# Designing a minibinder for a bacterial gamma-glutamylcyclotransferase

The target is a bacterial gamma-glutamylcyclotransferase, or possibly one domain of it.

Target sequence: MKYFAYGSNMNIKRMEARGITFSNRLKACLFGYNLKFNKTSTQLTGQGYANIVREDSGLVEGVLYEITKEGLENLDKYEQYPFEYDRRLFSVRLTDGIDHMAHVYIAQAHKTADTLKPTRNYLSHLLRAQDLLSGDYMLKLSAQKTID

Starting binder, 93 residues: GIMDEDPRTFEEFVAFLRRVLREARRLQREGTPESRAEAVRILKQLLGKLFDQLDAIDEEAARDGGASAAQAQADKRKLGLFAKIAIARIAIQ

The two are predicted to dock like this:
Amino acid sequence: MKYFAYGSNMNIKRMEARGITFSNRLKACLFGYNLKFNKTSTQLTGQGYANIVREDSGLVEGVLYEITKEGLENLDKYEQYPFEYDRRLFSVRLTDGIDHMAHVYIAQAHKTADTLKPTRNYLSHLLRAQDLLSGDYMLKLSAQKTID
Amino acid sequence: GIMDEDPRTFEEFVAFLRRVLREARRLQREGTPESRAEAVRILKQLLGKLFDQLDAIDEEAARDGGASAAQAQADKRKLGLFAKIAIARIAIQ
Repeated sequence: MKYFAYGSNMNIKRMEARGITFSNRLKACLFGYNLKFNKTSTQLTGQGYANIVREDSGLVEGVLYEITKEGLENLDKYEQYPFEYDRRLFSVRLTDGIDHMAHVYIAQAHKTADTLKPTRNYLSHLLRAQDLLSGDYMLKLSAQKTID
Repeated sequence: GIMDEDPRTFEEFVAFLRRVLREARRLQREGTPESRAEAVRILKQLLGKLFDQLDAIDEEAARDGGASAAQAQADKRKLGLFAKIAIARIAIQ
């Protein structure tokens, strides 16, 4: 099963710590969306987690994983699907220009707020995909304002 | 190669980071497609090692029960500056 990660699961160590085995890990892009840190947290007031929001000219860089059905079921638990995040099939593009349908988590609309910011630690999980992300995308991430 | 170094202390690690950044600058000044690609490769490897070191600092602080928390935060802020420099140099084509 194909899973597109654009948040903390881009960090290979995060996937491993969660016990999610994968047979492949590739750079992919989701067009027509922007990354925002607007998903609410119950752990820290003002903290936002990664989400995608529709934007016609938008581009989200991420990681395409090949995982098992069990892996996807375990990810559903970590993402608190369906209560916190929904899971949908989106078309993502690999570096060879070929599109693939992949499972993608998107925040439930009522679990978002526009005033949120990530913590520095949370943002670091995205930057730990430095092996796959473009320099321009990493620069944009590094400039993201954090609460700390 | 320069990326094969195995620094044993935080100060040796910082010195290693400085050497890699200097080498990346040299490669970028050469300006060939090959030397630019090599600069990006070593800078991405530097970031990987830097993030591993940030994890090691957090793990040591956790084992120490927070006794070295102030030093750990200072070290992490220093590494954060090197990370920003490396990312900026990768973004330069």

The site on the target combines positive charges (Lys13, Arg120, Arg128), hydrophobic helix residues (Leu127, Met138, Leu139) and a loop containing Gln130 and Leu133. The binder meets it with helices 2 and 3. All structures and effects on binding here come from a computer model's predictions, and none is measured. Each mutant is made from, and compared with, the current lead, the best design so far.

## The target's loop and Arg120

Problem: Binder Lys44 hydrogen-bonds to the backbone of target Leu133, while Gln93 has no lasting contact. What do K44E and Q93V do?

Solution: Predicted binding is far weaker, and the starting design remains the current lead. The mutant cannot be placed reliably on the target. A plausible cause is that glutamate cannot donate lysine's hydrogen bond, though Q93V may contribute.

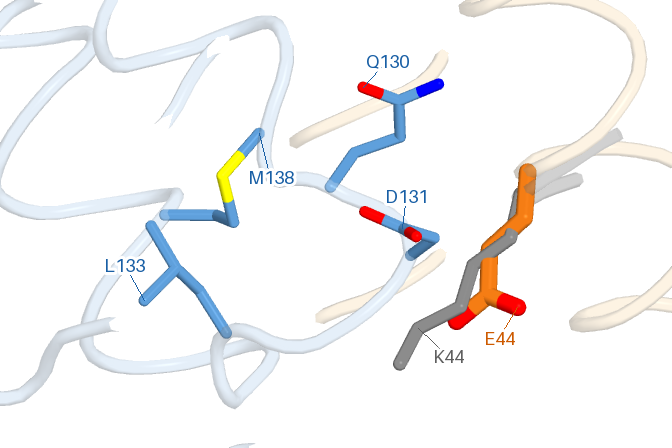
K44E, with the old side chain in gray, the new one in orange, and target Gln130, Asp131, Leu133 and Met138 in blue. In every panel, a dashed line is a polar contact in that particular model; the text counts only contacts that most of the models share.

Problem: Binder Met3 and Gly80 make no steady contact, and Lys44 bonds to target Leu133. How do M3I, K44R and G80E fare?

Solution: Computed binding goes up sharply, and this mutant becomes the current lead. Arg44 hydrogen-bonds to the backbones of both Gln130 and Leu133, Glu80 forms a salt bridge with target Arg120, and Ile3 stays out of contact. Arginine's extra donors and the new charge pair probably both help, but their shares cannot be separated.

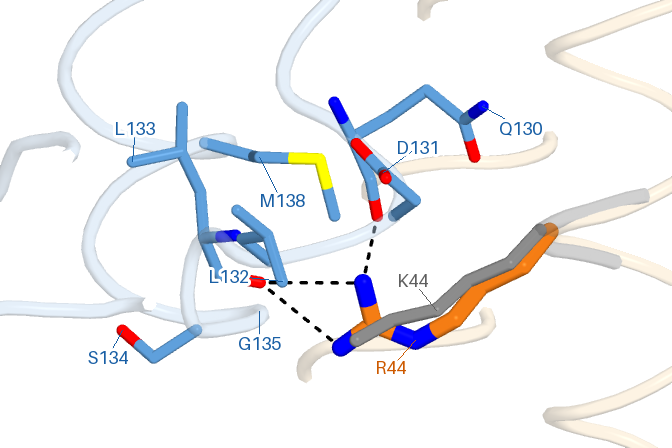
K44R beside target residues Gln130 to Gly135 and Met138.

Problem: Binder Phe51 lies against target Leu127, Arg128 and Gln130, and Glu80 pairs with Arg120. What follows from F51Y and E80D?

Solution: The pair is predicted to be very damaging and is dropped. Tyr51 keeps Leu127 and Arg128 but loses Gln130, and Asp80 only grazes Arg120. Aspartate may be too short for the bridge, and tyrosine's hydroxyl may suit this patch poorly.

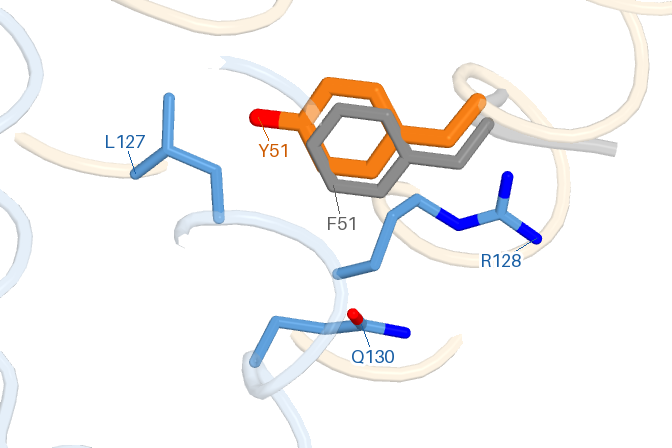
F51Y with target Leu127, Arg128 and Gln130.

Problem: Binder Leu47 rests on target Gln130, and Gln73 just brushes Arg120. What about L47M with Q73D?

Solution: This mutant is predicted to be advantageous and becomes the current lead. Met47 still rests on Gln130, Asp73 forms a salt bridge with Arg120, and binder Ile87 gains target Ser142. Another acid beside the arginine is the likeliest reason, although L47M may share the credit.

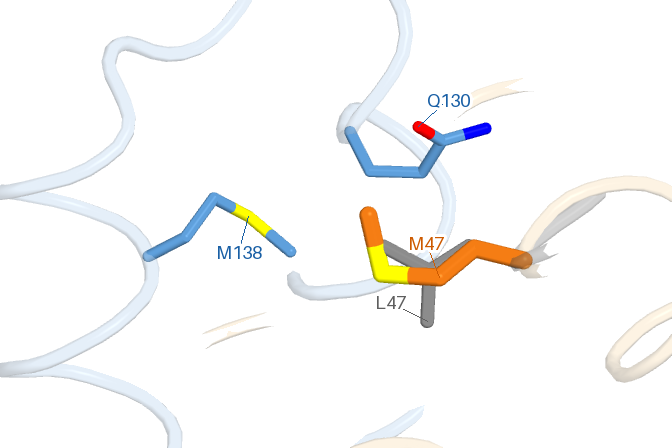
L47M with target Gln130 and Met138.

## Helix 2 and the binder's N-terminal region

Problem: Binder Gly48 and Leu54 lightly touch target Gln130 and Arg128 respectively, while Arg36 has no steady partner. What do R36K, G48S and L54S change?

Solution: Predicted binding is about the same, so the current lead stays. Both serines keep the light contacts, and Lys36 gains none. Binder Phe51 loses Gln130 and Ile87 loses Ser142, suggesting that neither contact is essential.

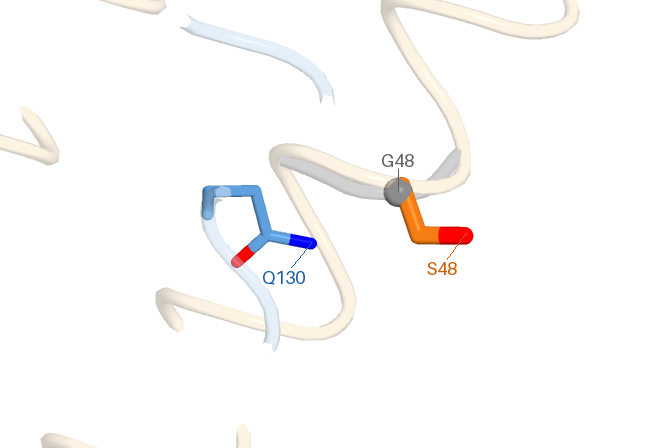
G48S next to target Gln130.

Problem: Binder Gln28 is off the interface, and Leu54 skims target Arg128. How does Q28I with L54S compare?

Solution: Computed binding holds level, and neither mutation is kept. Ile28 finds no partner, and Ser54 still skims Arg128. Binder Met47 gains target Met138 as Ile87 loses Ser142, apparently a minor exchange.

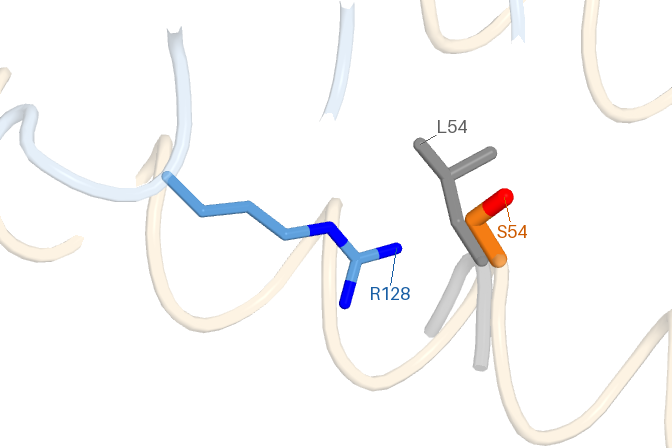
L54S next to target Arg128.

Problem: Binder Asp6 lies in a loop without steady target contact. What if D6R accompanies L54S, at the edge of target Arg128?

Solution: The pair is predicted to be tolerated but is not adopted. Neither new residue holds a contact, and again Met47 gains Met138 while Ile87 loses Ser142. Leucine's light touch on Arg128 seems dispensable.

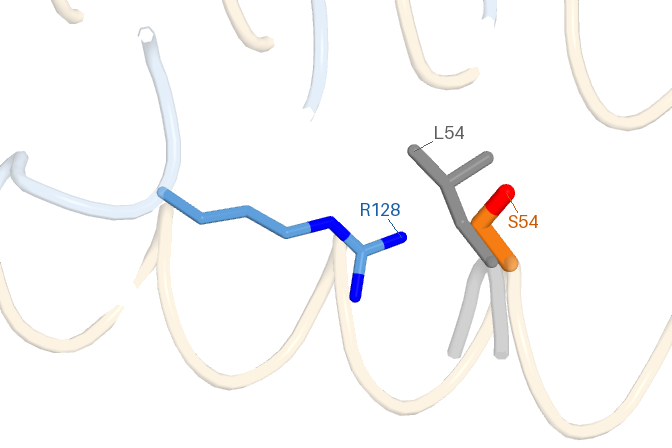
L54S and target Arg128.

Problem: Binder Asp6, Arg8 and Gln53 all lack steady contact with the target. What happens with D6R, R8Q and Q53E?

Solution: Computed binding goes down steeply, and the mutant is discarded. The binder shifts: Phe82 meets target Ser124, Arg77 leaves Arg120, and the salt bridges from Asp52 to Lys13 and Asp73 to Arg120 break. The mutated residues still hold no contacts, so the cause is not visible at the interface.

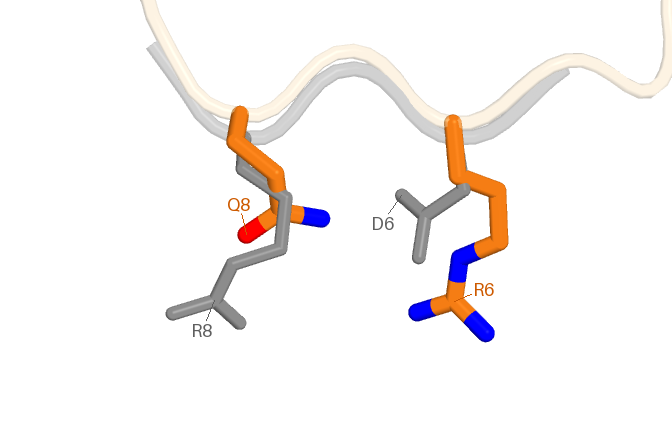
D6R and R8Q, with the old binder laid onto the new pose and no target residue near enough to draw.

## Around target Arg120, Arg128 and Gln130

Problem: Three binder residues meet target Arg120: Lys76 brushes it, Arg77 lies against it despite their like charges, and Glu80 bridges to it. What do K76Y, R77F and E80Y do?

Solution: Predicted binding is much weaker, so the current lead stands. Tyr76 hydrogen-bonds to target Ser124, Phe77 grazes Arg120, and Tyr80 lies on Arg120 and Leu127. The salt bridges from positions 73 and 80 both vanish, and the new contacts apparently cannot replace them.

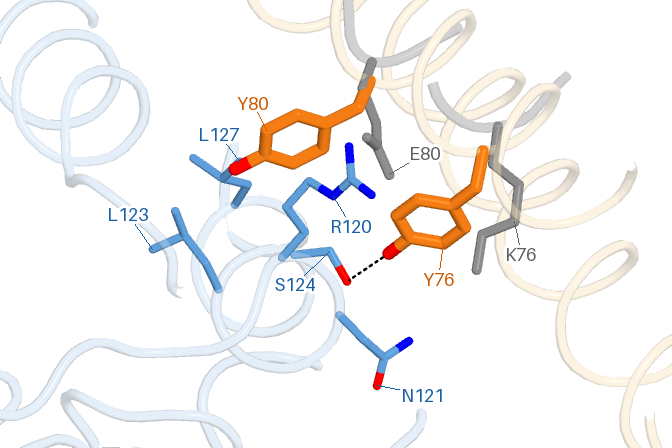
E80Y and K76Y with target Arg120, Ser124, Leu127 and their neighbours.

Problem: Binder Leu54 skims target Arg128, and Glu80 pairs with Arg120. How do L54Q and E80I fare?

Solution: They are predicted to be severely damaging and are dropped. Gln54 still skims Arg128, but Ile80 has no partner. The binder shifts, bringing Val40 and Leu43 onto target Leu139 and losing the bridges from Asp52 and Asp73. Removing the charge at position 80 is the likelier cause.

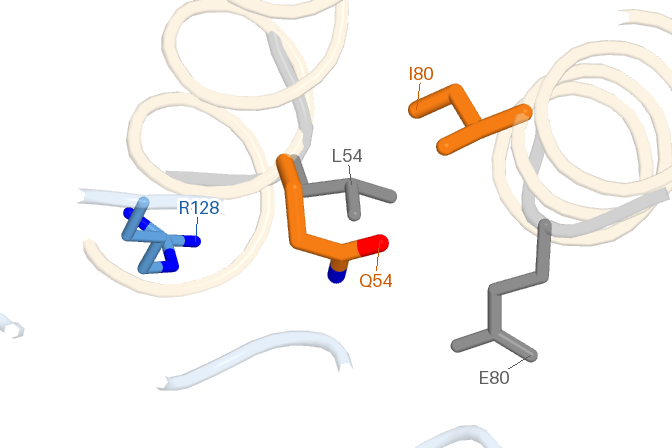
E80I and L54Q with target Arg128, the old binder laid onto the new pose.

Problem: Binder Arg18 is off the interface, and Gly48 just reaches target Gln130. What is the effect of R18K and G48S?

Solution: Computed binding is essentially unchanged, and the current lead stays. Lys18 makes no steady contact and Ser48 only brushes Gln130, so a small side chain seems to fit without adding anything.

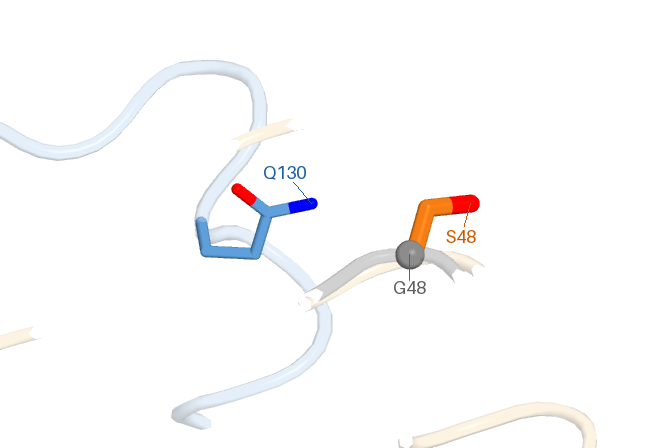
G48S beside target Gln130.

Problem: Binder Asp55 bridges to target Lys13 and Arg128, Asp73 bridges to Arg120, and Leu54 grazes Arg128. What comes of L54V, D55R and D73Q?

Solution: Predicted binding is far weaker, and none is kept. Val54 still grazes Arg128, but Arg55 brings a positive charge close to Lys13 and Arg128. Gln73 loses Arg120, and binder Asp52 loses its bridge to Lys13. Repulsion and lost charge pairs probably act together.

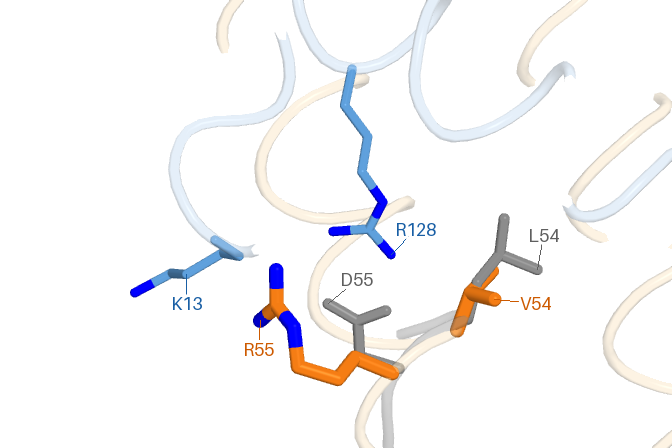
D55R and L54V with target Lys13 and Arg128.

## Helix 2 and the outlying positions

Problem: Binder Glu30 has no steady partner, and Gly48 lightly touches target Gln130. What about E30Q with G48S?

Solution: This pair is predicted to be tolerated, without replacing the current lead. Gln30 stays off the target and Ser48 keeps the faint contact, suggesting that the charge at position 30 matters little.

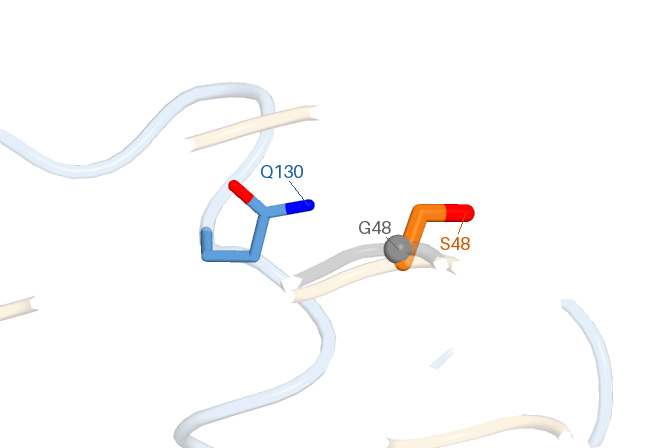
G48S and target Gln130.

Problem: Binder Gly48 and Leu54 border target Gln130 and Arg128, while Glu60 holds no contact. How do G48S, L54S and E60Q compare?

Solution: Computed binding hardly moves, and the mutations are left behind. The serines make the same glancing contacts, and Gln60 makes none. An acid with no target partner appears expendable here.

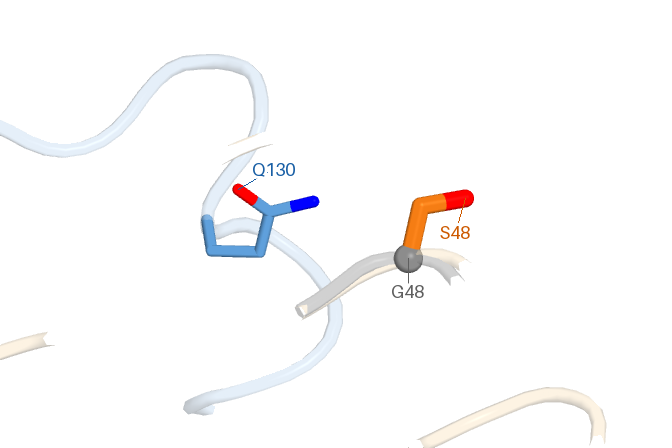
G48S shown with target Gln130.

Problem: Binder Phe10, Gln53 and Ala67 make no steady target contact. What do F10H, Q53E and A67L do?

Solution: Predicted binding is similar, so the current lead stays. None of the new residues engages the target. With Q53E and D6R each tolerated in other company, the earlier loss with D6R, R8Q and Q53E may stem from R8Q or from the combination.

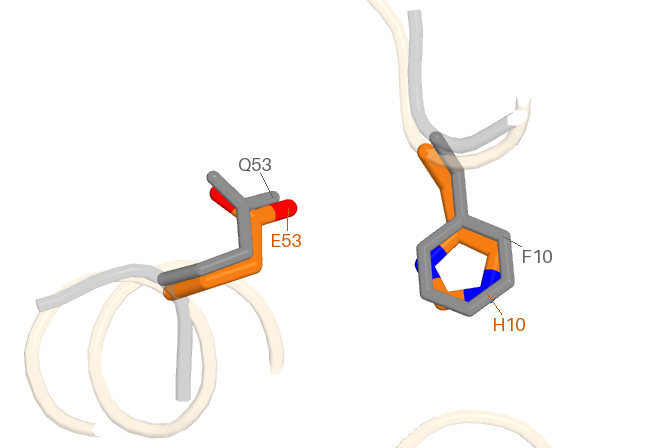
F10H and Q53E, with no target residue near enough to draw.

Problem: Binder Arg44 bonds to the target backbone at Gln130 and Leu133, Phe51 covers Leu127, Arg128 and Gln130, and Glu80 pairs with Arg120. What follows from R44E, F51Y and E80Q?

Solution: Computed binding goes down a long way, and the mutant is set aside. The binder adopts a different pose, with Tyr51 on target Tyr81 and Pro82, and Glu44 and Gln80 unpartnered. Changing three contact points at once probably leaves too little to hold the original pose.

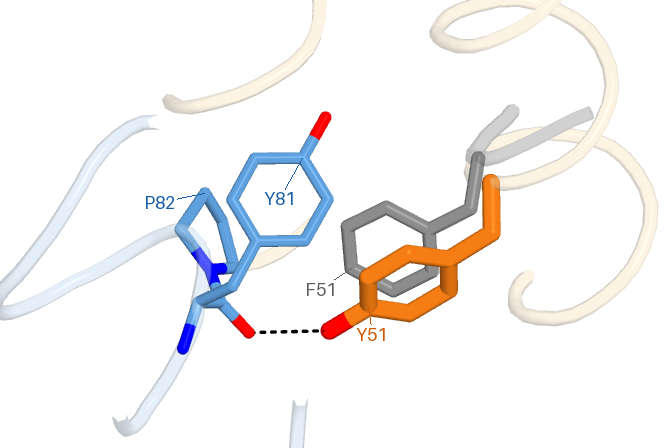
F51Y with target Tyr81 and Pro82, the old binder laid onto the new pose.

Problem: Binder Leu54 brushes target Arg128, and Ile92 has no lasting contact. What do L54S and I92A change?

Solution: They are predicted to be tolerated, and the current lead stays. Ser54 brushes Arg128, Ala92 has no partner, and binder Ile87 loses target Ser142. Neither large side chain seems needed at the interface.

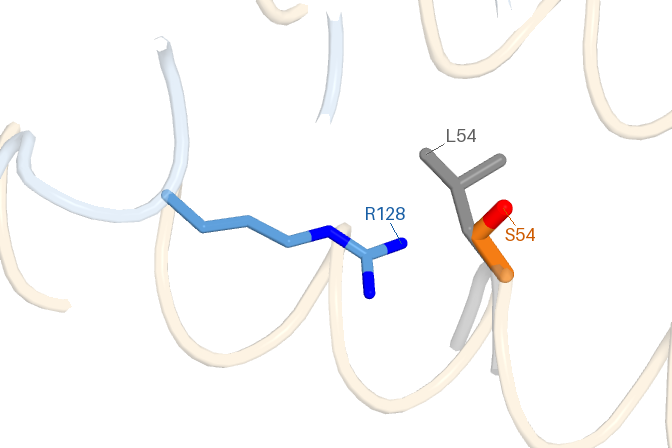
L54S beside target Arg128.

## The whole interface

The best design is the mutant that introduces L47M and Q73D, which also carries M3I, K44R and G80E. Its predicted binding is far stronger than the starting design's, and its interface is modelled with confidence.

Final sequence: GIIDEDPRTFEEFVAFLRRVLREARRLQREGTPESRAEAVRILRQLMGKLFDQLDAIDEEAARDGGASAAQADADKRKLELFAKIAIARIAIQ

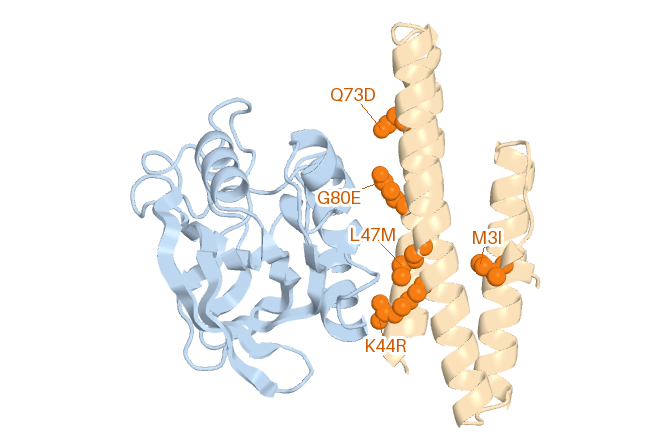
The final complex, with the target in pale blue, the binder in pale orange and side chains that differ from the start as orange spheres.

The predictions favor acids facing the target's positive charges: binder Asp52 at Lys13, Asp55 at Lys13 and Arg128, and both Asp73 and the longer Glu80 at Arg120. At position 44 they favor a long hydrogen-bond donor, with arginine reaching the backbones of target Gln130 and Leu133.

Hydrophobic binder residues complete the modelled interface. Phe51 lies on target Leu127, Arg128 and Gln130, Met47 on Gln130, Ile87 on Met138, Leu139 and Ser142, and Ala91 on Leu139. Positions 52, 87 and 91 are never mutated, so their roles rest on contacts alone. Binder positions 48 and 54 accept serine with no predicted gain.

The predictions disfavor designs with glutamate at 44, tyrosine at 51 or arginine at 55, and those that shorten or neutralize Glu80. Each of these changes comes with other mutations, so individual blame remains an inference. Most mutations away from the interface are predicted to be tolerated, but changes around binder Arg8 call for caution.